Target, the plasmid stabilization system protein ParE from Pseudomonadota: MRLRYTPEAADELERILDGVAEKSPYGARRVQARIQAAIGRLLEQPGSGPPTDLRPMRRTLASPYLIFYVATASEIVVVGIRHGARDPAPMPDAPRRPA

Starting design, an 84-residue minibinder: MRVRIRVRLRRARQPGKLSLVASFQLTDEDGVMVGPAENAAEGAQRMLIADVPADASEEEIERVADEIIARGRAIMERYRRELQ

This is the structural model for those sequences.
């Protein structure tokens, strides 16, 4: 099983961590670890996250963040990461393909 | 694959300190961030932090930044080899 982040999701992750680091650099490290642990569980159980309205996209919680992803037989693709209290809308986009 | 590196200087919570925050991402040529199968979440992105005095000279800040960048790059290059 492989892990990929779309460029948009990678940028979202960086913006989240940079925003936390502005107030607490070591807090950002803890947030990063929480998100990484949630993704590690997805790699073991790809179907564990409930589906969203935008099939085949699923979501999982790394409180307070929602991680949006698509699972295939061979990979997990993270397509978005949002703070659940600030932006609860699901990510509508499919995983980015090479252009 | 490449290691993308971004470094920011942030005010620390303690007065009189700054934090150098370095972020490392392992990406392919399309900007897709990737990780190794067994430690994928830990290997896809890494964050290293080093504190410096707020009154540190530009030279000292640069020296500490170079050191933290070298450390992070070495970690990410190991993960890159594990993917191949």
């Amino acid at each position: 099983m492989r892990l990929r982040y779309t460029p948009e999701a990678a940028d979202e992750l960086e913006r989240i961590l940079d925003g936390v680091a502005e107030k607490s650099p070591y807090g950002a490290r803890r947030v990063q670890a929480r998100i990484q642990a949630a993704i590690g569980r997805l790699l073991e159980q790809p179907g564990s996250g409930p589906p969203t309205d935008l099939r085949p996209m699923r979501r999982t919680l790394a409180s307070p963040y929602l991680i949006f992803y698509v699972a295939t037989a061979s990979e997990i693709v993270v397509v978005g990461i949002r703070h659940g209290a600030r932006d609860p809308a699901p990510m509508p986009d499919a995983p980015r393909r090479p252009a | 694959m490449r290691v993308r590196i971004r470094v920011r200087l942030r005010r620390a919570r303690q007065p009189g300190k700054l934090s150098l925050v370095a972020s490392f991402q392992l990406t392919d040529e399309d900007g897709v961030m990737v990780g190794p199968a067994e430690n994928a979440a830990e290997g896809a992105q890494r964050m290293l932090i080093a504190d410096v005095p707020a009154d540190a000279s530009e030279e000292e800040i640069e020296r500490v930044a170079d050191e933290i960048i070298a450390r992070g790059r070495a970690i990410m290059e190991r993960y890159r080899r594990e993917l191949q």

The site on ParE combines an exposed strand, L3 to Y5, with a helical surface carrying acidic D11, E14 and D18 and a largely nonpolar patch around L17, P25 and A28. The binder pairs its third strand with the target's strand and lays its sheet against the helices. All structures and outcomes here are computed predictions, not experimental measurements. Each trial makes one replacement in the baseline, the best binder so far.

Does G35→I weaken or strengthen the binder's grip on the target?

Result: It is predicted to weaken it. G35, in the loop after the third strand, makes a backbone hydrogen bond with target L3. With isoleucine, the binder cannot be placed reliably, perhaps because the loop cannot accommodate so large a hydrophobic group. Glycine stays.

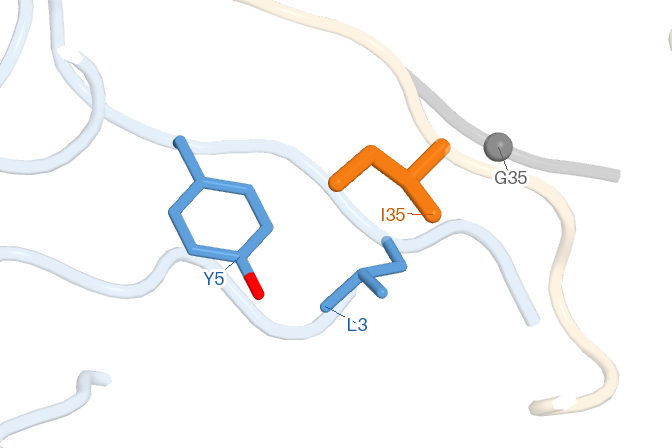
G35→I is shown near target L3 and Y5, with the old side chain gray, the new one orange and target residues blue. Dashes in these pictures mark polar contacts in a single prediction; the text goes by what most predictions agree on, which may be fewer bonds.

Would V32→D hurt how the binder sticks to the target?

Result: No, it is expected to help. On the third strand, valine rests against target R4 and P7. Aspartate gives up P7 but keeps R4 and forms a salt bridge with it. The charge pair may contribute, though removing valine could matter as much. D32 joins the baseline.

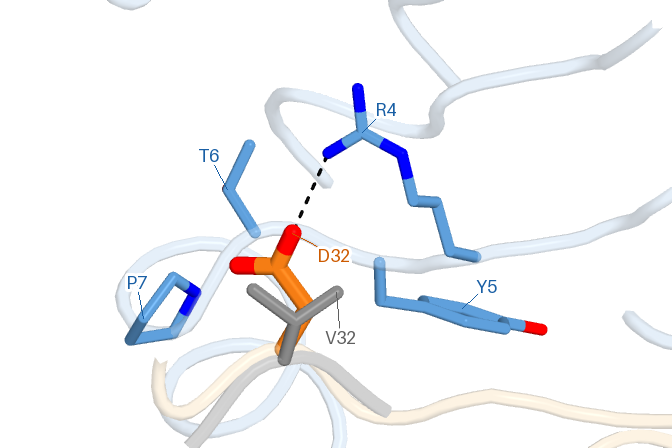
V32→D is shown beside target R4, Y5, T6 and P7.

Would M47→Y likely compromise the binder's hold?

Result: Unlikely; the predicted hold stays about the same. Methionine on the fourth strand lies against target L17, A28 and R29. Tyrosine keeps these contacts and adds target Q32, suggesting that another large, mostly nonpolar side chain can cover the patch. Methionine is retained.

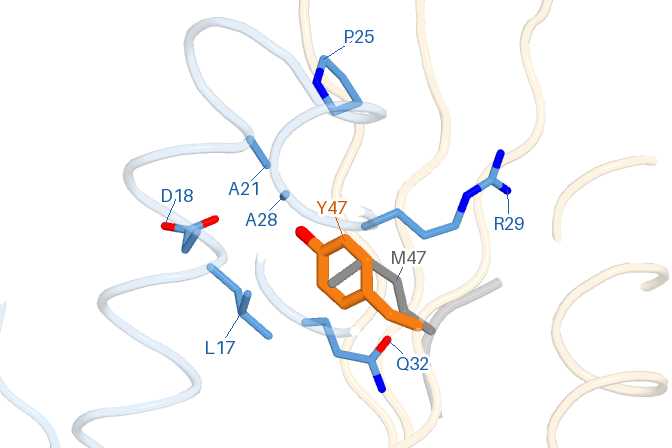
M47→Y is shown among target L17, A28, R29 and Q32.

Does G35→T loosen or tighten the grip?

Result: Neither, the modelled grip is essentially unchanged. Threonine preserves the loop's backbone hydrogen bond with target L3 and also leans on that leucine. Glycine stays but is evidently not essential; threonine may fit better than isoleucine because it is smaller and more polar.

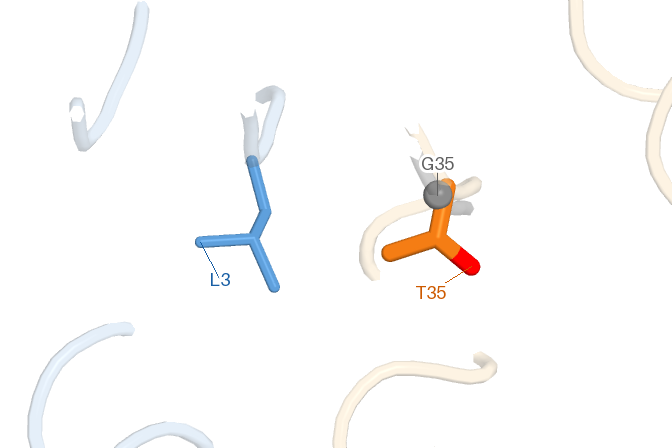
G35→T is shown next to target L3.

Would I49→V hurt binding?

Result: Yes, it is predicted to hurt. Both side chains reach from the fourth strand to target P25, Y26 and R29. Valine is one carbon smaller and may fill the same space less snugly. Isoleucine stays.

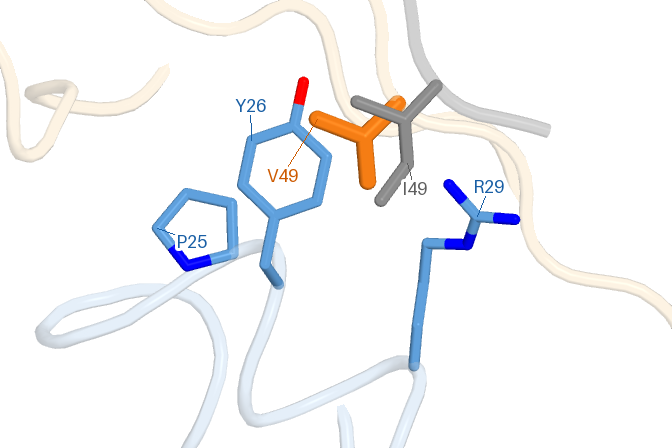
I49→V is shown against target P25, Y26 and R29.

Is V34→A likely to compromise the hold?

Result: Yes, the computed hold is far worse. Valine on the third strand only grazes target L3 and R4, yet alanine leaves no dependable bound arrangement. Such light contacts do not explain the loss; valine may help keep the strand in shape. It is retained.

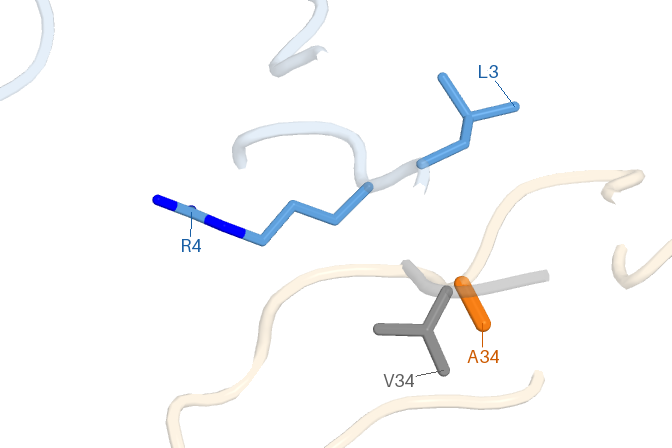
V34→A is shown beside target L3 and R4.

Does T27→R weaken or strengthen the grip?

Result: It greatly strengthens the predicted grip. Threonine on the second strand has no lasting target contact, whereas arginine forms a salt bridge with target D11. Its length and positive charge probably suit this acidic surface. Binder Q25 also gains a hydrogen bond to the backbone of target A10, and binder A41 settles against target Q36 and I39. R27 is carried forward.

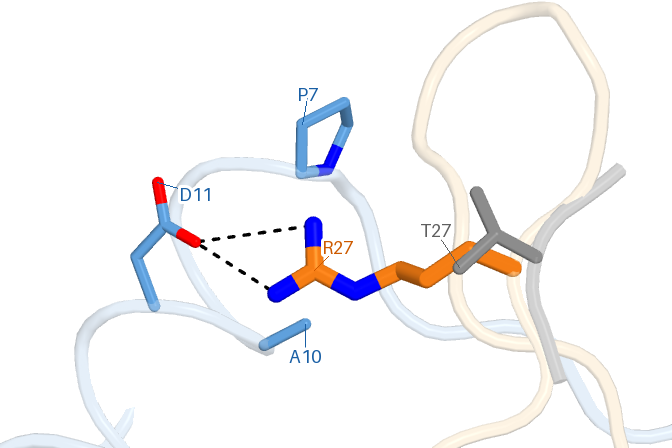
T27→R is shown with target P7, A10 and D11.

Would M33→I hurt how the binder sticks?

Result: Yes, binding is expected to suffer. Like methionine, isoleucine on the third strand makes a backbone hydrogen bond with target Y5 and contacts Y5 and A10. However, binder R27 switches from target D11 to E14, and binder Q25 loses its bond to target A10. The branched side chain may shift the neighboring strand. Methionine stays.

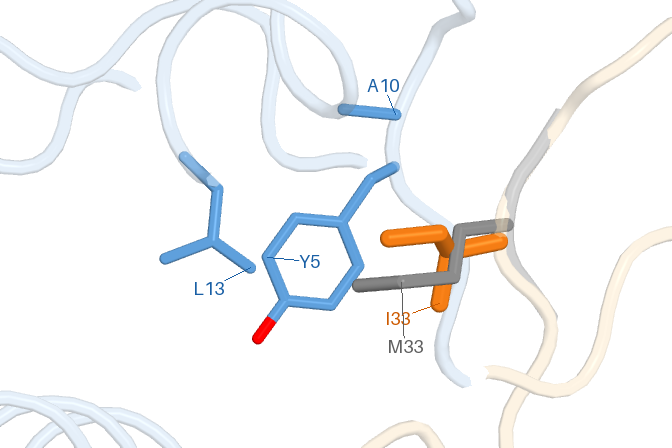
M33→I is shown near target Y5, A10 and L13.

Would M47→N likely compromise the hold?

Result: Yes, the modelled hold weakens. Methionine's packing against target L17, A28 and R29 gives way to glancing contact with L17 and Q32. Binder A40 and A41 also lose their packing against the target. Asparagine is probably too short and polar for this patch, and the baseline is unchanged.

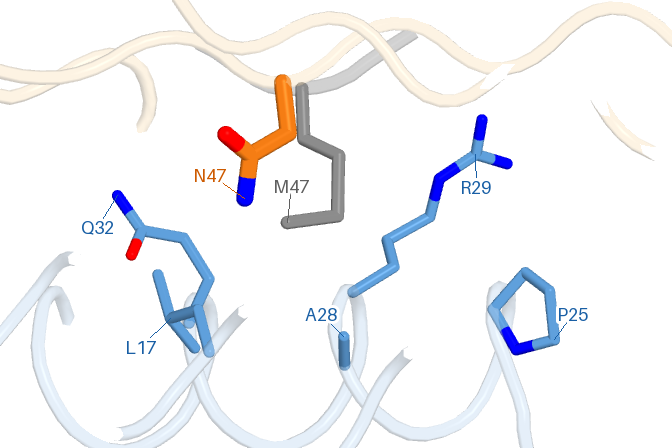
M47→N is shown among target L17, A28, R29 and Q32.

Does D30→N make the grip weaker or stronger?

Result: Neither, the predicted grip is much the same. This loop residue only brushes target P7 in either form, so its charge seems to matter little. Aspartate stays.

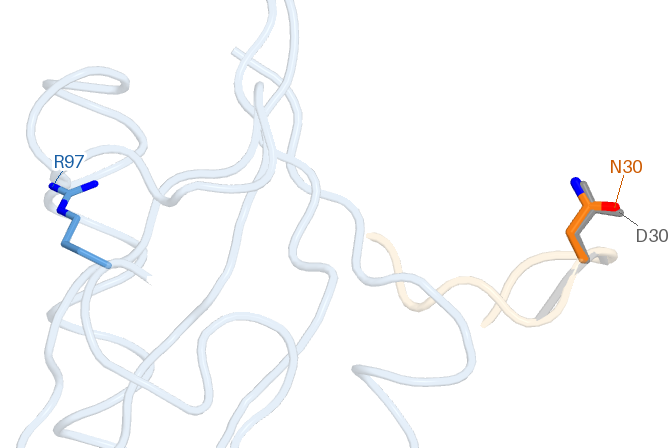
D30→N is shown with target R97.

Would M47→Q hurt binding?

Result: Yes, it is predicted to hurt badly. Methionine nestles against target L17, A28 and R29, while glutamine merely skims A21, P25, A28 and R29. The two are similar in length, which points to the polar amide as the problem. The contacts do not explain why glutamine fares worse than asparagine. Methionine remains.

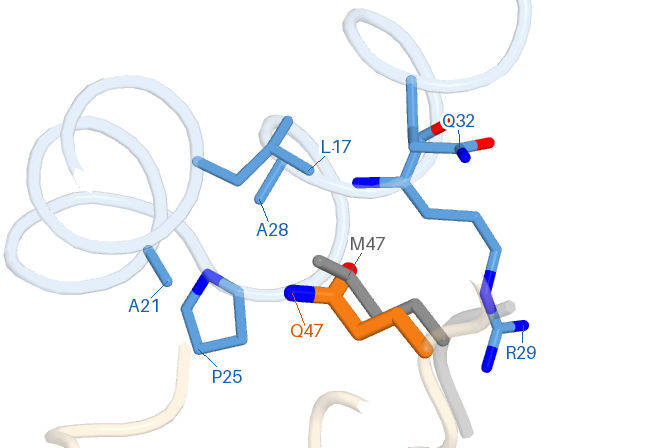
M47→Q is shown among target L17, A21, P25, A28 and R29.

Is V34→L likely to compromise the hold?

Result: Yes, a weaker hold is expected. Valine lightly touches target L3, whereas leucine presses against target R4. Meanwhile, binder A40 loses target L3, and binder A41 loses its packing against target Q36 and I39. With alanine also unfavorable, valine's strong preference for strands may be what counts. It stays.

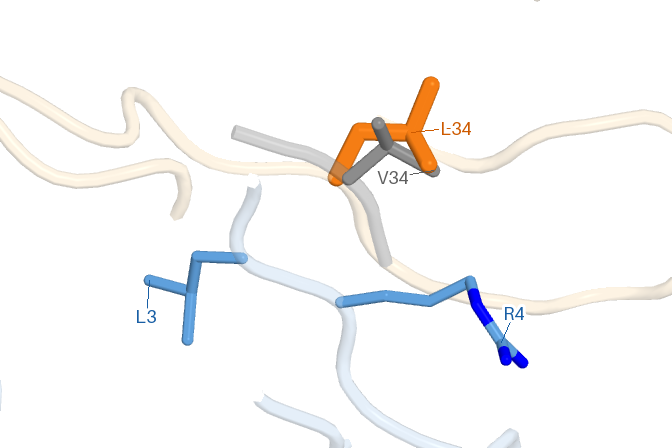
V34→L is shown beside target L3 and R4.

Does D32→A weaken or strengthen the grip?

Result: Neither, the computed grip hardly changes. Alanine loses the salt bridge with target R4 but still touches it and picks up target P7. The bridge thus looks dispensable, and aspartate's earlier gain may owe something to removing valine. D32 remains in the baseline.

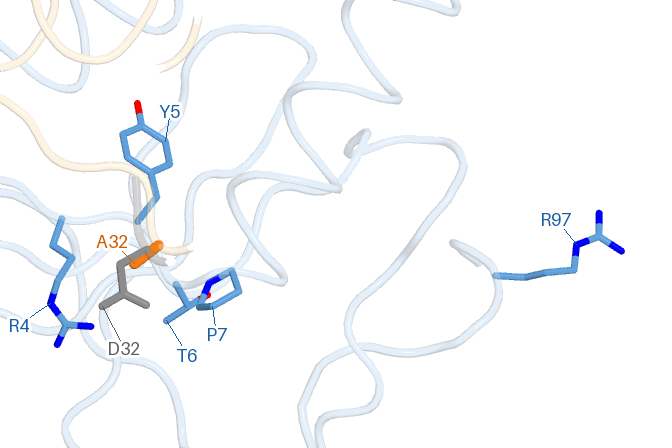
D32→A is shown with target R4, Y5, T6, P7 and R97.

Would Q45→S hurt how the binder sticks?

Result: Yes, it is predicted to hurt. Glutamine on the fourth strand reaches target L13. Serine keeps the backbone hydrogen bond to target Q36 and bonds to target Q32, but loses L13. The new polar contact apparently cannot make up for the shorter reach. Glutamine stays.

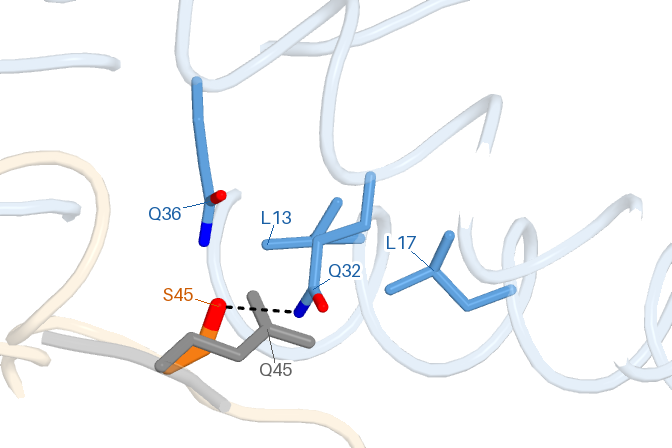
Q45→S is shown near target L13, L17, Q32 and Q36.

Would A12→Y likely compromise the hold?

Result: Unlikely; the hold is predicted to tighten. Alanine on the first strand makes no consistent target contact, while tyrosine lies against target A21, E22 and P25, probably burying more surface. The binder's arginines also rearrange: R8 gains a salt bridge to target E14 as binder R4 loses one. Y12 joins the baseline.

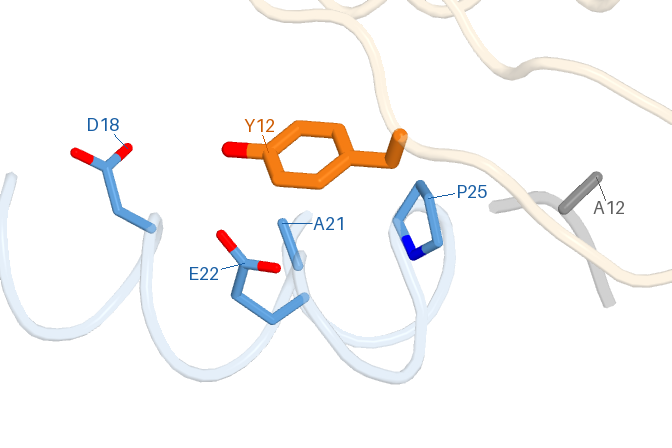
A12→Y is shown near target D18, A21, E22 and P25, with the old binder laid onto the new pose.

Does R10→E loosen or tighten the grip?

Result: Neither, the modelled grip is essentially unchanged. Arginine on the first strand forms a salt bridge with target D18, and glutamate finds no regular partner. That bridge may add little because binder R8 also engages the acidic surface. Arginine is kept.

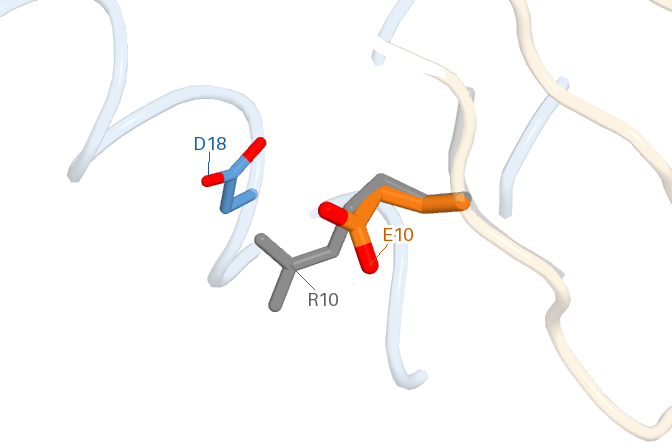
R10→E is shown with target D18.

Would S19→P hurt binding?

Result: No, no real effect is expected. Serine and proline both contact target P25 from the second strand. Proline often disrupts strands, but this position seems to tolerate it. Serine stays.

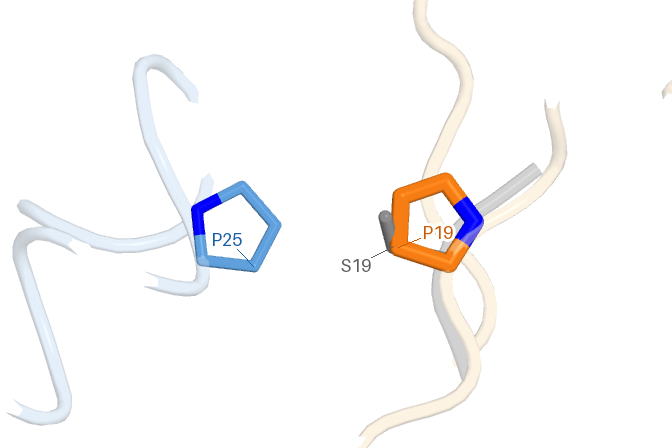
S19→P is shown beside target P25.

Would Q14→R likely compromise the hold?

Result: Unlikely; the predicted hold stays about the same. Either side chain rests on target P25 from the first strand, and the added charge forms no salt bridge. Glutamine is retained.

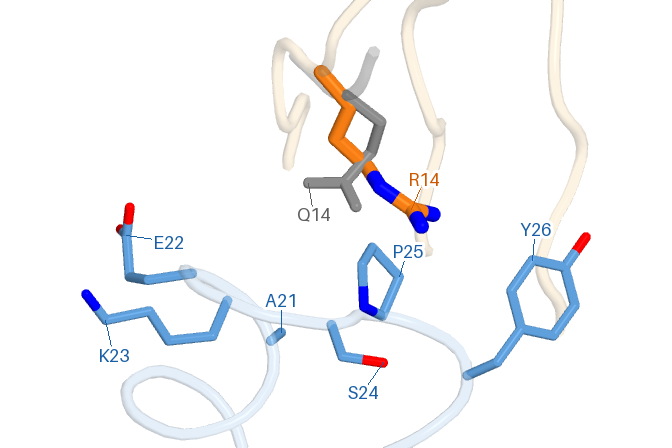
Q14→R is shown along target residues A21 to Y26.

The best design overall carries A12→Y + T27→R + V32→D. Its interface is modelled with confidence, and it is predicted to bind far better than the starting design.

Final design: MRVRIRVRLRRYRQPGKLSLVASFQLRDEDGDMVGPAENAAEGAQRMLIADVPADASEEEIERVADEIIARGRAIMERYRRELQ

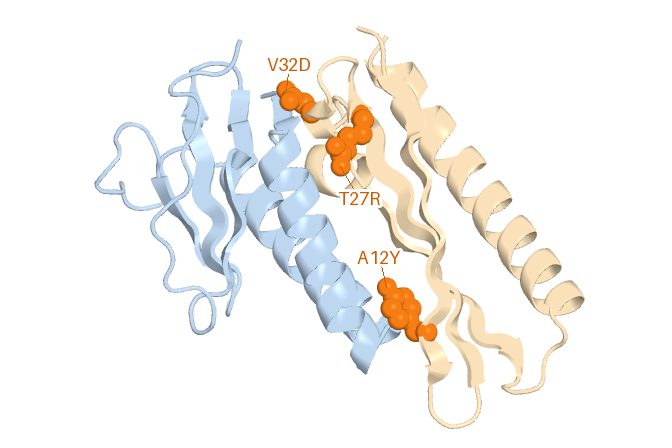
The whole final complex is shown with the target pale blue, the binder pale orange and the side chains that differ from the start as orange spheres.

Against ParE, the predictions favor a binder that pairs with the exposed strand and covers the adjoining helices. Binder M33 and G35 supply backbone hydrogen bonds to target Y5 and L3, with valine preferred between them. At binder position 32, aspartate improves on valine, and alanine does about as well as aspartate.

On the helices, the predictions favor a long, positive side chain at binder position 27, facing target D11, and an aromatic ring at 12, over target A21, E22 and P25. They also favor methionine or tyrosine at binder position 47, isoleucine at 49 and the reach of glutamine at 45. Binder positions 10, 14, 19 and 30 tolerate the replacements tried, so not every salt bridge needs preserving.

The changes to avoid in the binder are polar amides at 47, shorter side chains at 45 and 49, isoleucine at 33 or 35, and alanine or leucine at 34, a position that matters to predicted binding despite its slight contact with the target.